Client: The target is tRNA1(Val) (adenine(37)-N6)-methyltransferase from Bacteroidales: METFRFKQFEVINERSAMKVGTDGVILGAAVTLESGDARILDAGTGTGVVALMIAQRSGDGTMITGIDIDPAAAEEAAANFRNSPWAERLAAANLPIQDCEGEFDLIVSNPPYFDESLQNPDPERTLARHTGTMSYRTLLDFAKDHLTADGRLSMILPTDRERDLMRYARMEGFFPFRILRIRTVARKEPMRMVVEFRRGRDHELREEELIIQEKGRYTVQYTDLVKDFYLWA

The starting minibinder is: MSKPARRLERARNAVDEVNYHRAAFTESEVREAENLLAELERAYERGDEAEVARVFEKLVKHYYKLYDKYVASLKQ

Predicted starting complex, target first:
């Protein structure tokens, strides 16, 4: 049994295809939360690590649902939620995002990567080749119908998808209010980003950088971001 | 929402983006986007789903080109 231990919870990741990765922890630590958030969706929850981190960061009034199309992942997330201090505020479900019901104040996702650049710009033509895989376009389409009026959509993804993401999001009526660009080391270009969207264009965009390591050591910036989670921080 | 209705909504949002940033574009570029939307709206009103799809594809390609031009203008 493989178990990843955080300061306040643990994650069993034997059934999920992906182990606890840096992207999920950065997303869970960095995502913008608001005191009024009542319902949060973690789309593609995997082991549930993002949902667990959000539960730790949020108050008793916040309910978090993790969904995954992989039944083994959903079962693993459910077990991890039951074993956590916030079990009463967490739920896991095995279903595709297209079948997910309800409205959410925040939708968060670490979606599986695939090459969106080969898709037709007309989303209705692209769907014939889109066999149930969740993508940032799928998340935006879902968010259009399932976010509250002031709700947000937050995701982590490769930076080389930024152009397609932004032009697609605007076509769906979503505009970024925050971008966190992630460099593994200061000398390298950012290869990942957290992007947060809301409806309407009448807000300022905040752009930030995170450098994970410098000269073989974790930066103060990175350790401060994750200090409430990783045992070593 | 039907496919043609989704296409119409997306087309309107795309042209709204072009107009919001119109200082980055030529008059003919903006006019082409507006003409494509008007053409799509006419096709939608008569229920011509194939024509809605055809015009939408042209409009989105034009919008993607203009979006790229707009982003390039921010880097100067």
């Amino acid at each position: 049994m493989e178990t990843f231990r955080f300061k306040q919870f643990e994650v069993i990741n034997e059934r999920s295809a992906m182990k606890v990765g840096t992207d999920g922890v950065i997303l869970g630590a960095a995502v913008t939360l608001e005191s009024g958030d009542a319902r949060i969706l973690d789309a593609g929850t995997g082991t549930g690590v993002v949902a667990l981190m959000i539960a730790q960061r949020s108050g008793d009034g916040t309910m978090i649902t993790g969904i995954d199309i992989d039944p083994a992942a959903a079962e693993e997330a459910a077990a991890n939620f039951r074993n956590s201090p916030w079990a009463e505020r967490l739920a896991a479900a095995n279903l595709p995002i297209q079948d997910c019901e309800g409205e959410f104040d925040l939708i968060v996702s670490n979606p599986p990567y695939f090459d969106e650049s080969l898709q037709n710009p007309d989303p209705e033509r692209t769907l014939a080749r889109h066999t149930g895989t969740m993508s940032y376009r799928t998340l935006l389409d879902f968010a259009k119908d399932h976010l509250t009026a002031d709700g947000r959509l937050s995701m982590i993804l490769p930076t080389d998808r930024e152009r397609d993401l932004m032009r697609y999001a605007r076509m769906e009526g979503f505009f970024p209010f925050r971008i966190l660009r992630i460099r593994t080391v200061a000398r390298k270009e950012p290869m990942r980003m957290v992007v947060e969207f809301r409806r309407g264009r009448d807000h300022e965009l905040r752009e930030e950088e995170l450098i994970i390591q410098e000269k073989g050591r974790y930066t103060v910036q990175y350790t401060d971001l994750v200090k409430d989670f990783y045992l070593w921080a | 929402m039907s496919k043609p209705a989704r296409r119409l909504e997306r087309a309107r949002n795309a042209v709204d983006e072009v107009n919001y940033h119109r200082a980055a574009f030529t008059e003919s570029e903006v006019r082409e986007a507006e003409n494509l939307l008007a053409e799509l709206e006419r096709a939608y009103e008569r229920g011509d789903e194939a024509e809605v799809a055809r015009v939408f594809e042209k409009l989105v390609k034009h919008y993607y080109k203009l979006y790229d031009k707009y982003v390039a203008s921010l880097k100067q």

Consultant: Every structure and binding effect discussed here is predicted by computation, not measured.

Client: Is a mutant with Arg7Met and Tyr64Arg a stronger or weaker binder than our reference, the starting design?

Consultant: Weaker, by prediction. In the reference, binder Arg7 forms a salt bridge with target Asp122, and binder Tyr64 rests against target Pro121 and Arg167. The mutant has no reliable pose, but methionine cannot keep that bridge, and the new arginine may repel Arg167.

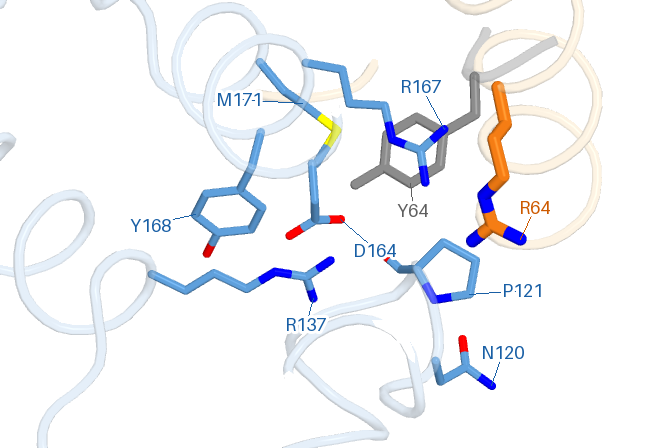
Tyr64Arg overlaid on the reference pose near target Pro121 and Arg167, with the old side chain gray, the new one orange and target residues blue. Dashes in these pictures mark polar contacts in a single prediction; a bond that most other predictions lack is treated as absent in the text.

Client: Are Glu57Gln and Tyr63Ser likely to strengthen binding?

Consultant: No, they are predicted to weaken it greatly. Binder Glu57 pairs with target Arg125, while binder Tyr63 lies against target Arg167 and hydrogen-bonds to its backbone. The new contacts are uncertain, but glutamine lacks the charge and serine probably lacks the reach.

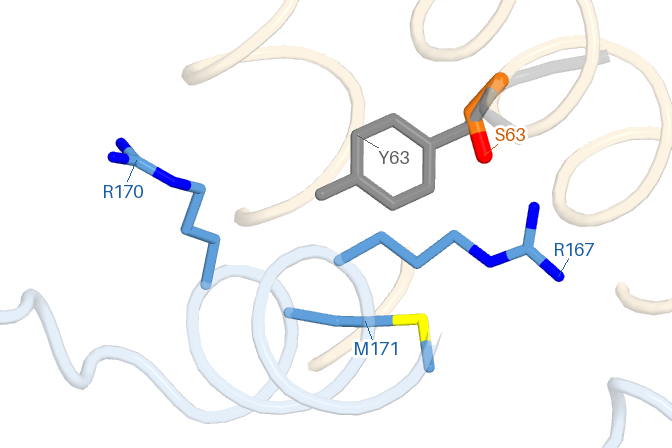
Tyr63Ser overlaid on the reference pose beside target Arg167, Arg170 and Met171.

Client: Can I order Arg7Leu with Tyr64Thr without worrying about losing binding?

Consultant: No, expect a steep drop. The mutant cannot be placed with confidence. Leucine offers target Asp122 no charge, and threonine is probably too small to cover target Pro121 and Arg167 as the ring does.

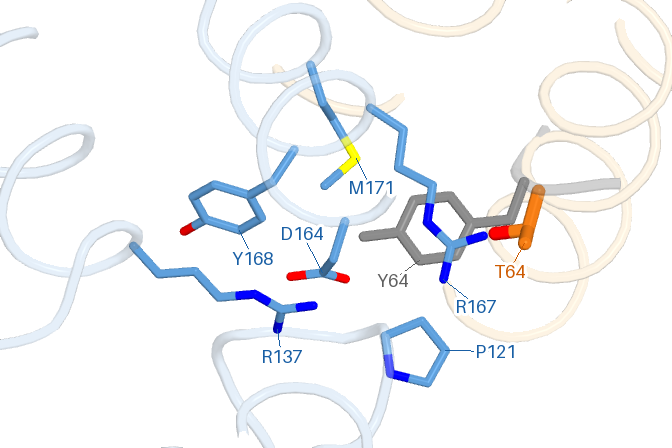
Tyr64Thr on the reference pose, near target Pro121 and Arg167.

Client: Should Lys3Gln and Tyr64Lys go into affinity maturation?

Consultant: No, they seem to undermine predicted binding. Binder Lys3 leans on target Glu124, and whether glutamine would is unclear. Lysine at binder position 64 removes the ring and, like arginine, may bring an unwelcome positive charge toward target Arg167.

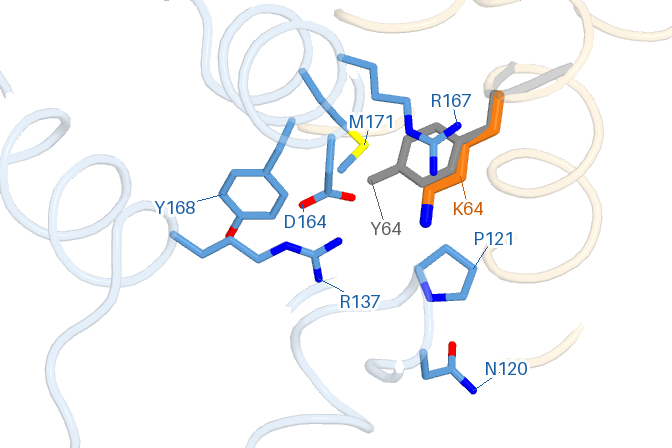
Tyr64Lys on the reference pose, with target Pro121, Arg167 and Met171.

Client: Which describes Arg7His with Tyr63Met, stronger or weaker than the reference?

Consultant: Weaker, as modelled. With no dependable pose, I can only infer that histidine pairs poorly with target Asp122. Methionine could still pack, but its side chain cannot supply tyrosine's hydrogen bond to the backbone of target Arg167.

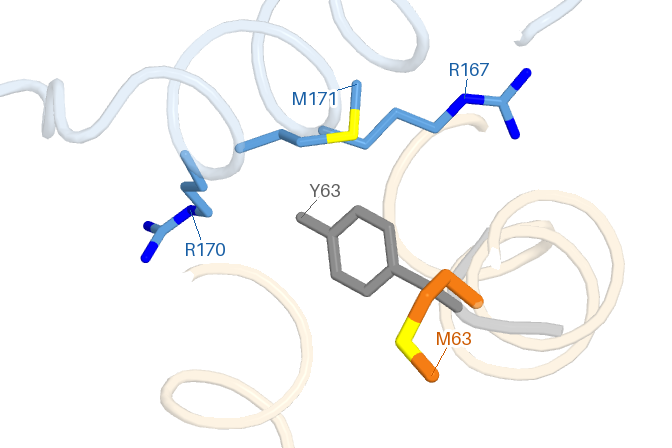
Tyr63Met superimposed on the reference pose beside target Arg167 and Met171.

Client: Is Glu17Ala with Tyr63Leu likely to help?

Consultant: No, predicted binding falls. Binder Glu17 forms salt bridges with target Arg170 and Arg201 and touches target Phe175. Alanine gives up that charge, and leucine gives up the hydroxyl of binder Tyr63. The new arrangement is uncertain, and either loss could matter.

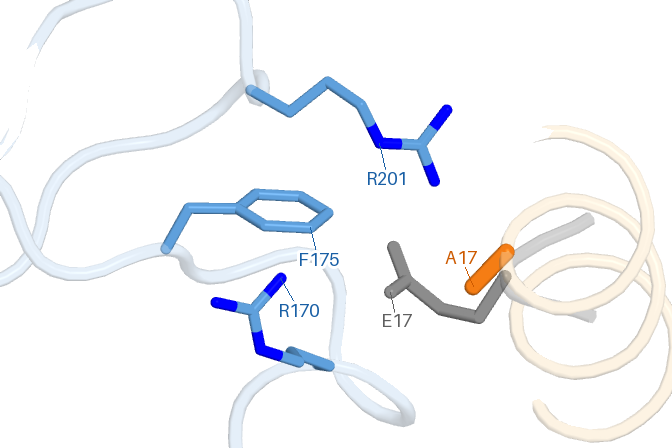
Glu17Ala on the reference pose, near target Arg170, Phe175 and Arg201.

Client: Can I safely order Glu9Ser with Glu17Ala?

Consultant: Yes, binding is predicted to improve, and this becomes the reference. Binder Ser9 hydrogen-bonds to target Lys144, replacing a salt bridge. Binder Ala17 loses glutamate's bridges but still touches target Arg170, and binder Asp16 now pairs with target Arg201. Binder Tyr64 also reaches target Met171, while binder Lys3 leaves target Glu124. Neither mutation earns sole credit, though the previous loss now looks more attributable to Tyr63Leu.

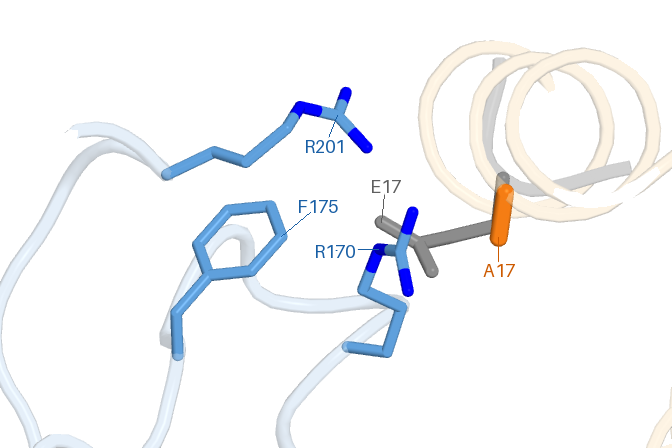
Glu17Ala with target Arg170, Phe175 and Arg201.

Client: Do Asp16Pro and Tyr63Leu belong in affinity maturation?

Consultant: No, computed binding suffers badly, and no trustworthy pose emerges. Proline removes the charge that pairs with target Arg201 and probably distorts the binder's first helix. Leucine sacrifices the hydrogen bond and the ring lying against target Arg167 and Met171.

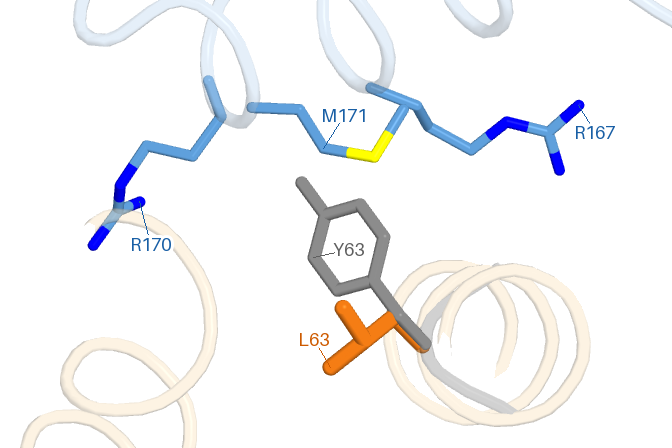
Tyr63Leu overlaid on the reference pose near target Arg167 and Met171.

Client: Does Asp16Glu with Gln76Arg make a stronger binder or a weaker one?

Consultant: A much weaker one, by prediction. Glutamate keeps the charge that binder Asp16 offers target Arg201, and binder Gln76, in a loop, has no lasting target contact. The extra length might spoil the bridge, but the mutant's placement is unresolved and the contacts give no clear explanation.

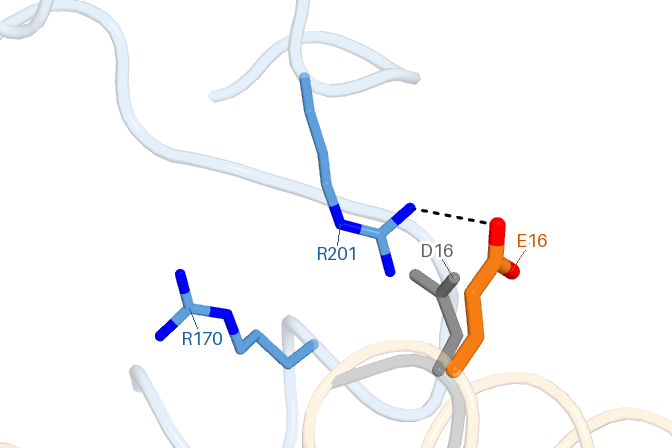
Asp16Glu beside target Arg170 and Arg201.

Client: Are Ser9Glu and Asp68Gly likely to tighten binding?

Consultant: No, the prediction is far weaker binding, without a settled pose. Ser9Glu merely restores the original partner of target Lys144, so I suspect Asp68Gly more. It removes salt bridges to target Arg163 and Arg167, and glycine may loosen the binder's third helix.

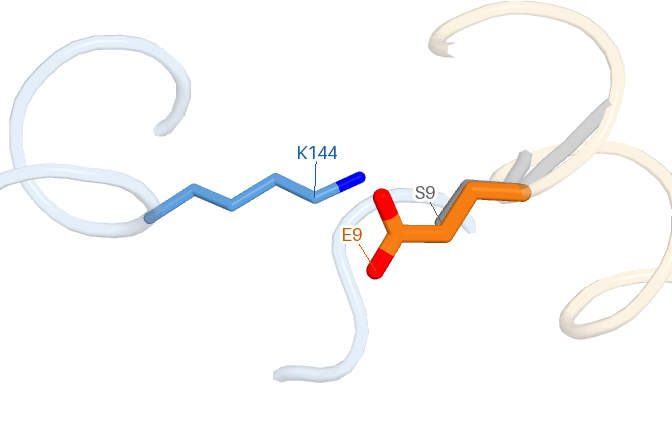
Ser9Glu on the reference pose beside target Lys144.

Client: Can I order Val30Leu with His62Tyr without risking binding?

Consultant: Yes, predicted binding improves greatly, and both join the reference. Neither position steadily touches the target, before or after. Elsewhere, binder Lys3 regains target Glu124 and binder Tyr67 meets target Arg163, while binder Tyr64 leaves target Met171. Better packing within the binder is possible, but the contacts do not explain so large a gain.

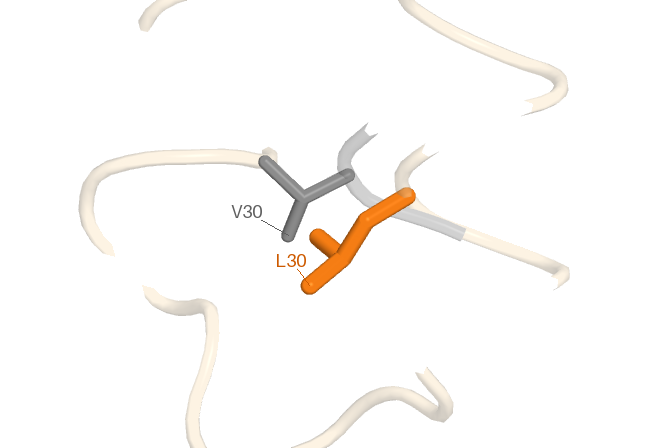
Val30Leu, with no target residue near enough to draw.

Client: Should Arg7Gln and Tyr20Lys go forward into maturation?

Consultant: No, they appear to cut modelled binding severely. The new contacts cannot be trusted, but glutamine forfeits the salt bridge to target Asp122. Binder Tyr20 rests against target Arg201, which lysine might repel.

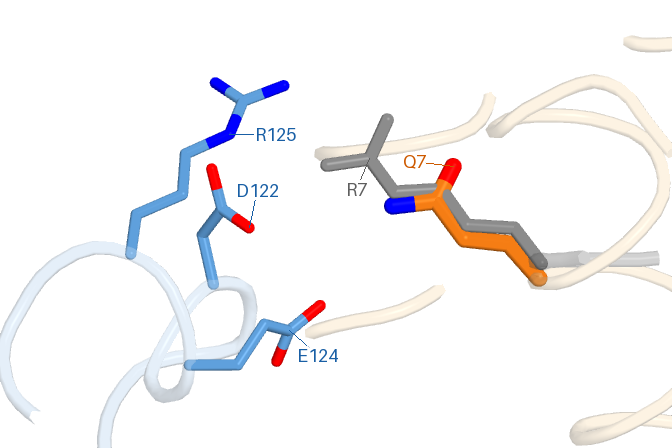
Arg7Gln near target Asp122, Glu124 and Arg125.

Client: Is the mutant with His21Met and Ala23Glu stronger or weaker than the reference?

Consultant: Stronger, as computed, so it is the new reference. Both positions lie in the binder's first helix, and neither old nor new side chains hold a target contact. Binder Tyr64 recovers its contact with target Met171, but the cause of the gain remains unclear.

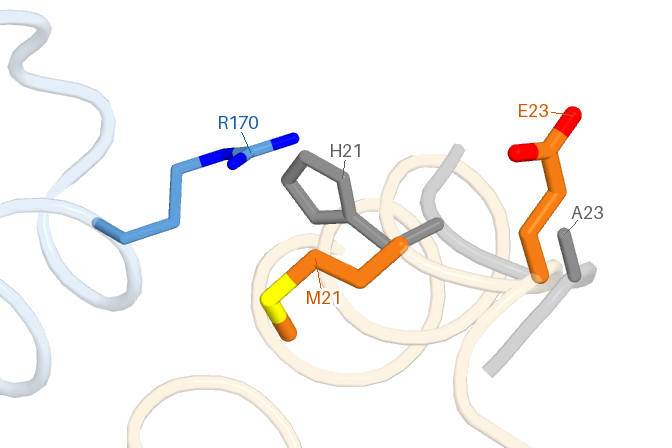
His21Met and Ala23Glu with target Arg170.

Client: Would Ala53Gly with Tyr63Arg be likely to strengthen binding?

Consultant: No, expect it to be far weaker. Binder Ala53 only grazes target Asp122 and Arg125, though glycine could destabilize its helix. Replacing binder Tyr63 probably trades a snug, hydrogen-bonded ring for repulsion from target Arg167, but there is no firm pose to confirm that.

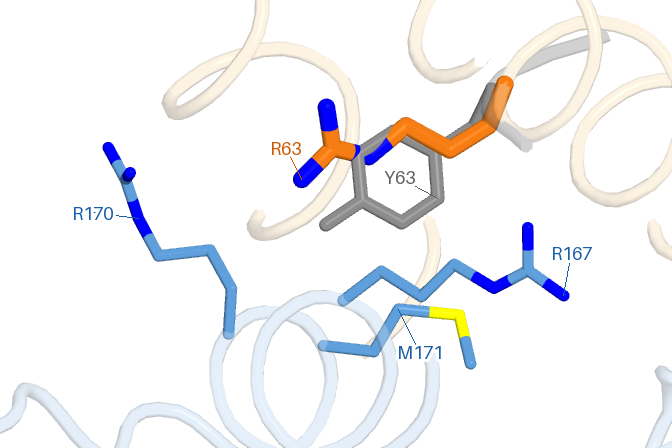
Tyr63Arg on the reference pose near target Arg167, Arg170 and Met171.

Client: Can I order Tyr20His with Ala53Arg without losing binding?

Consultant: Yes, predicted binding holds about steady, so the reference stays. Binder His20 keeps tyrosine's packing against target Arg201 and adds a hydrogen bond. Binder Arg53, like alanine, only brushes target Asp122 and Arg125. Binder Glu57 now touches the similarly charged Asp122, perhaps offsetting any benefit.

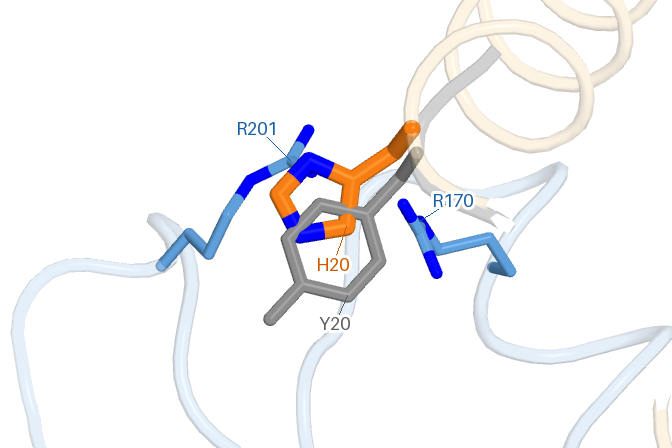
Tyr20His beside target Arg170 and Arg201.

Client: Which design is best overall?

Consultant: The one carrying Glu9Ser, Glu17Ala, His21Met, Ala23Glu, Val30Leu and His62Tyr, which has a confidently modelled interface and is predicted to bind far better than the start: MSKPARRLSRARNAVDAVNYMREAFTESELREAENLLAELERAYERGDEAEVARVFEKLVKYYYKLYDKYVASLKQ

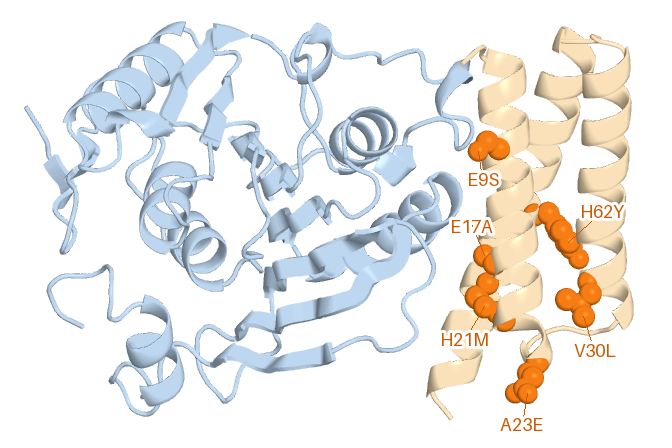
The final complex, with the target pale blue, the binder pale orange and side chains that differ from the start as orange spheres.

Client: What does this target want from a binder?

Consultant: On the binder's third helix, the predictions favor tyrosines at 63 and 64 against target Arg167 and Met171, with Tyr63 hydrogen-bonding to the target backbone. They favor acidic side chains at binder positions 57, facing target Arg125, and 68, facing target Arg163 and Arg167.

On the first helix, they favor binder Arg7 opposite target Asp122, and binder Asp16 plus a ring at 20 beside target Arg201. Small side chains suit binder positions 9 and 17. Binder Arg10, Asn13, Val60 and Tyr67 also line the interface, though no mutant tests them. Away from direct contact, Leu30 with Tyr62 and Met21 with Glu23 are worth keeping in the binder.

The predictions disfavor replacing binder Tyr63 or Tyr64, adding positive charge near target Arg167 or Arg201, and putting proline or glycine in the contact helices. Since all mutations come in pairs, each single-position preference remains an inference.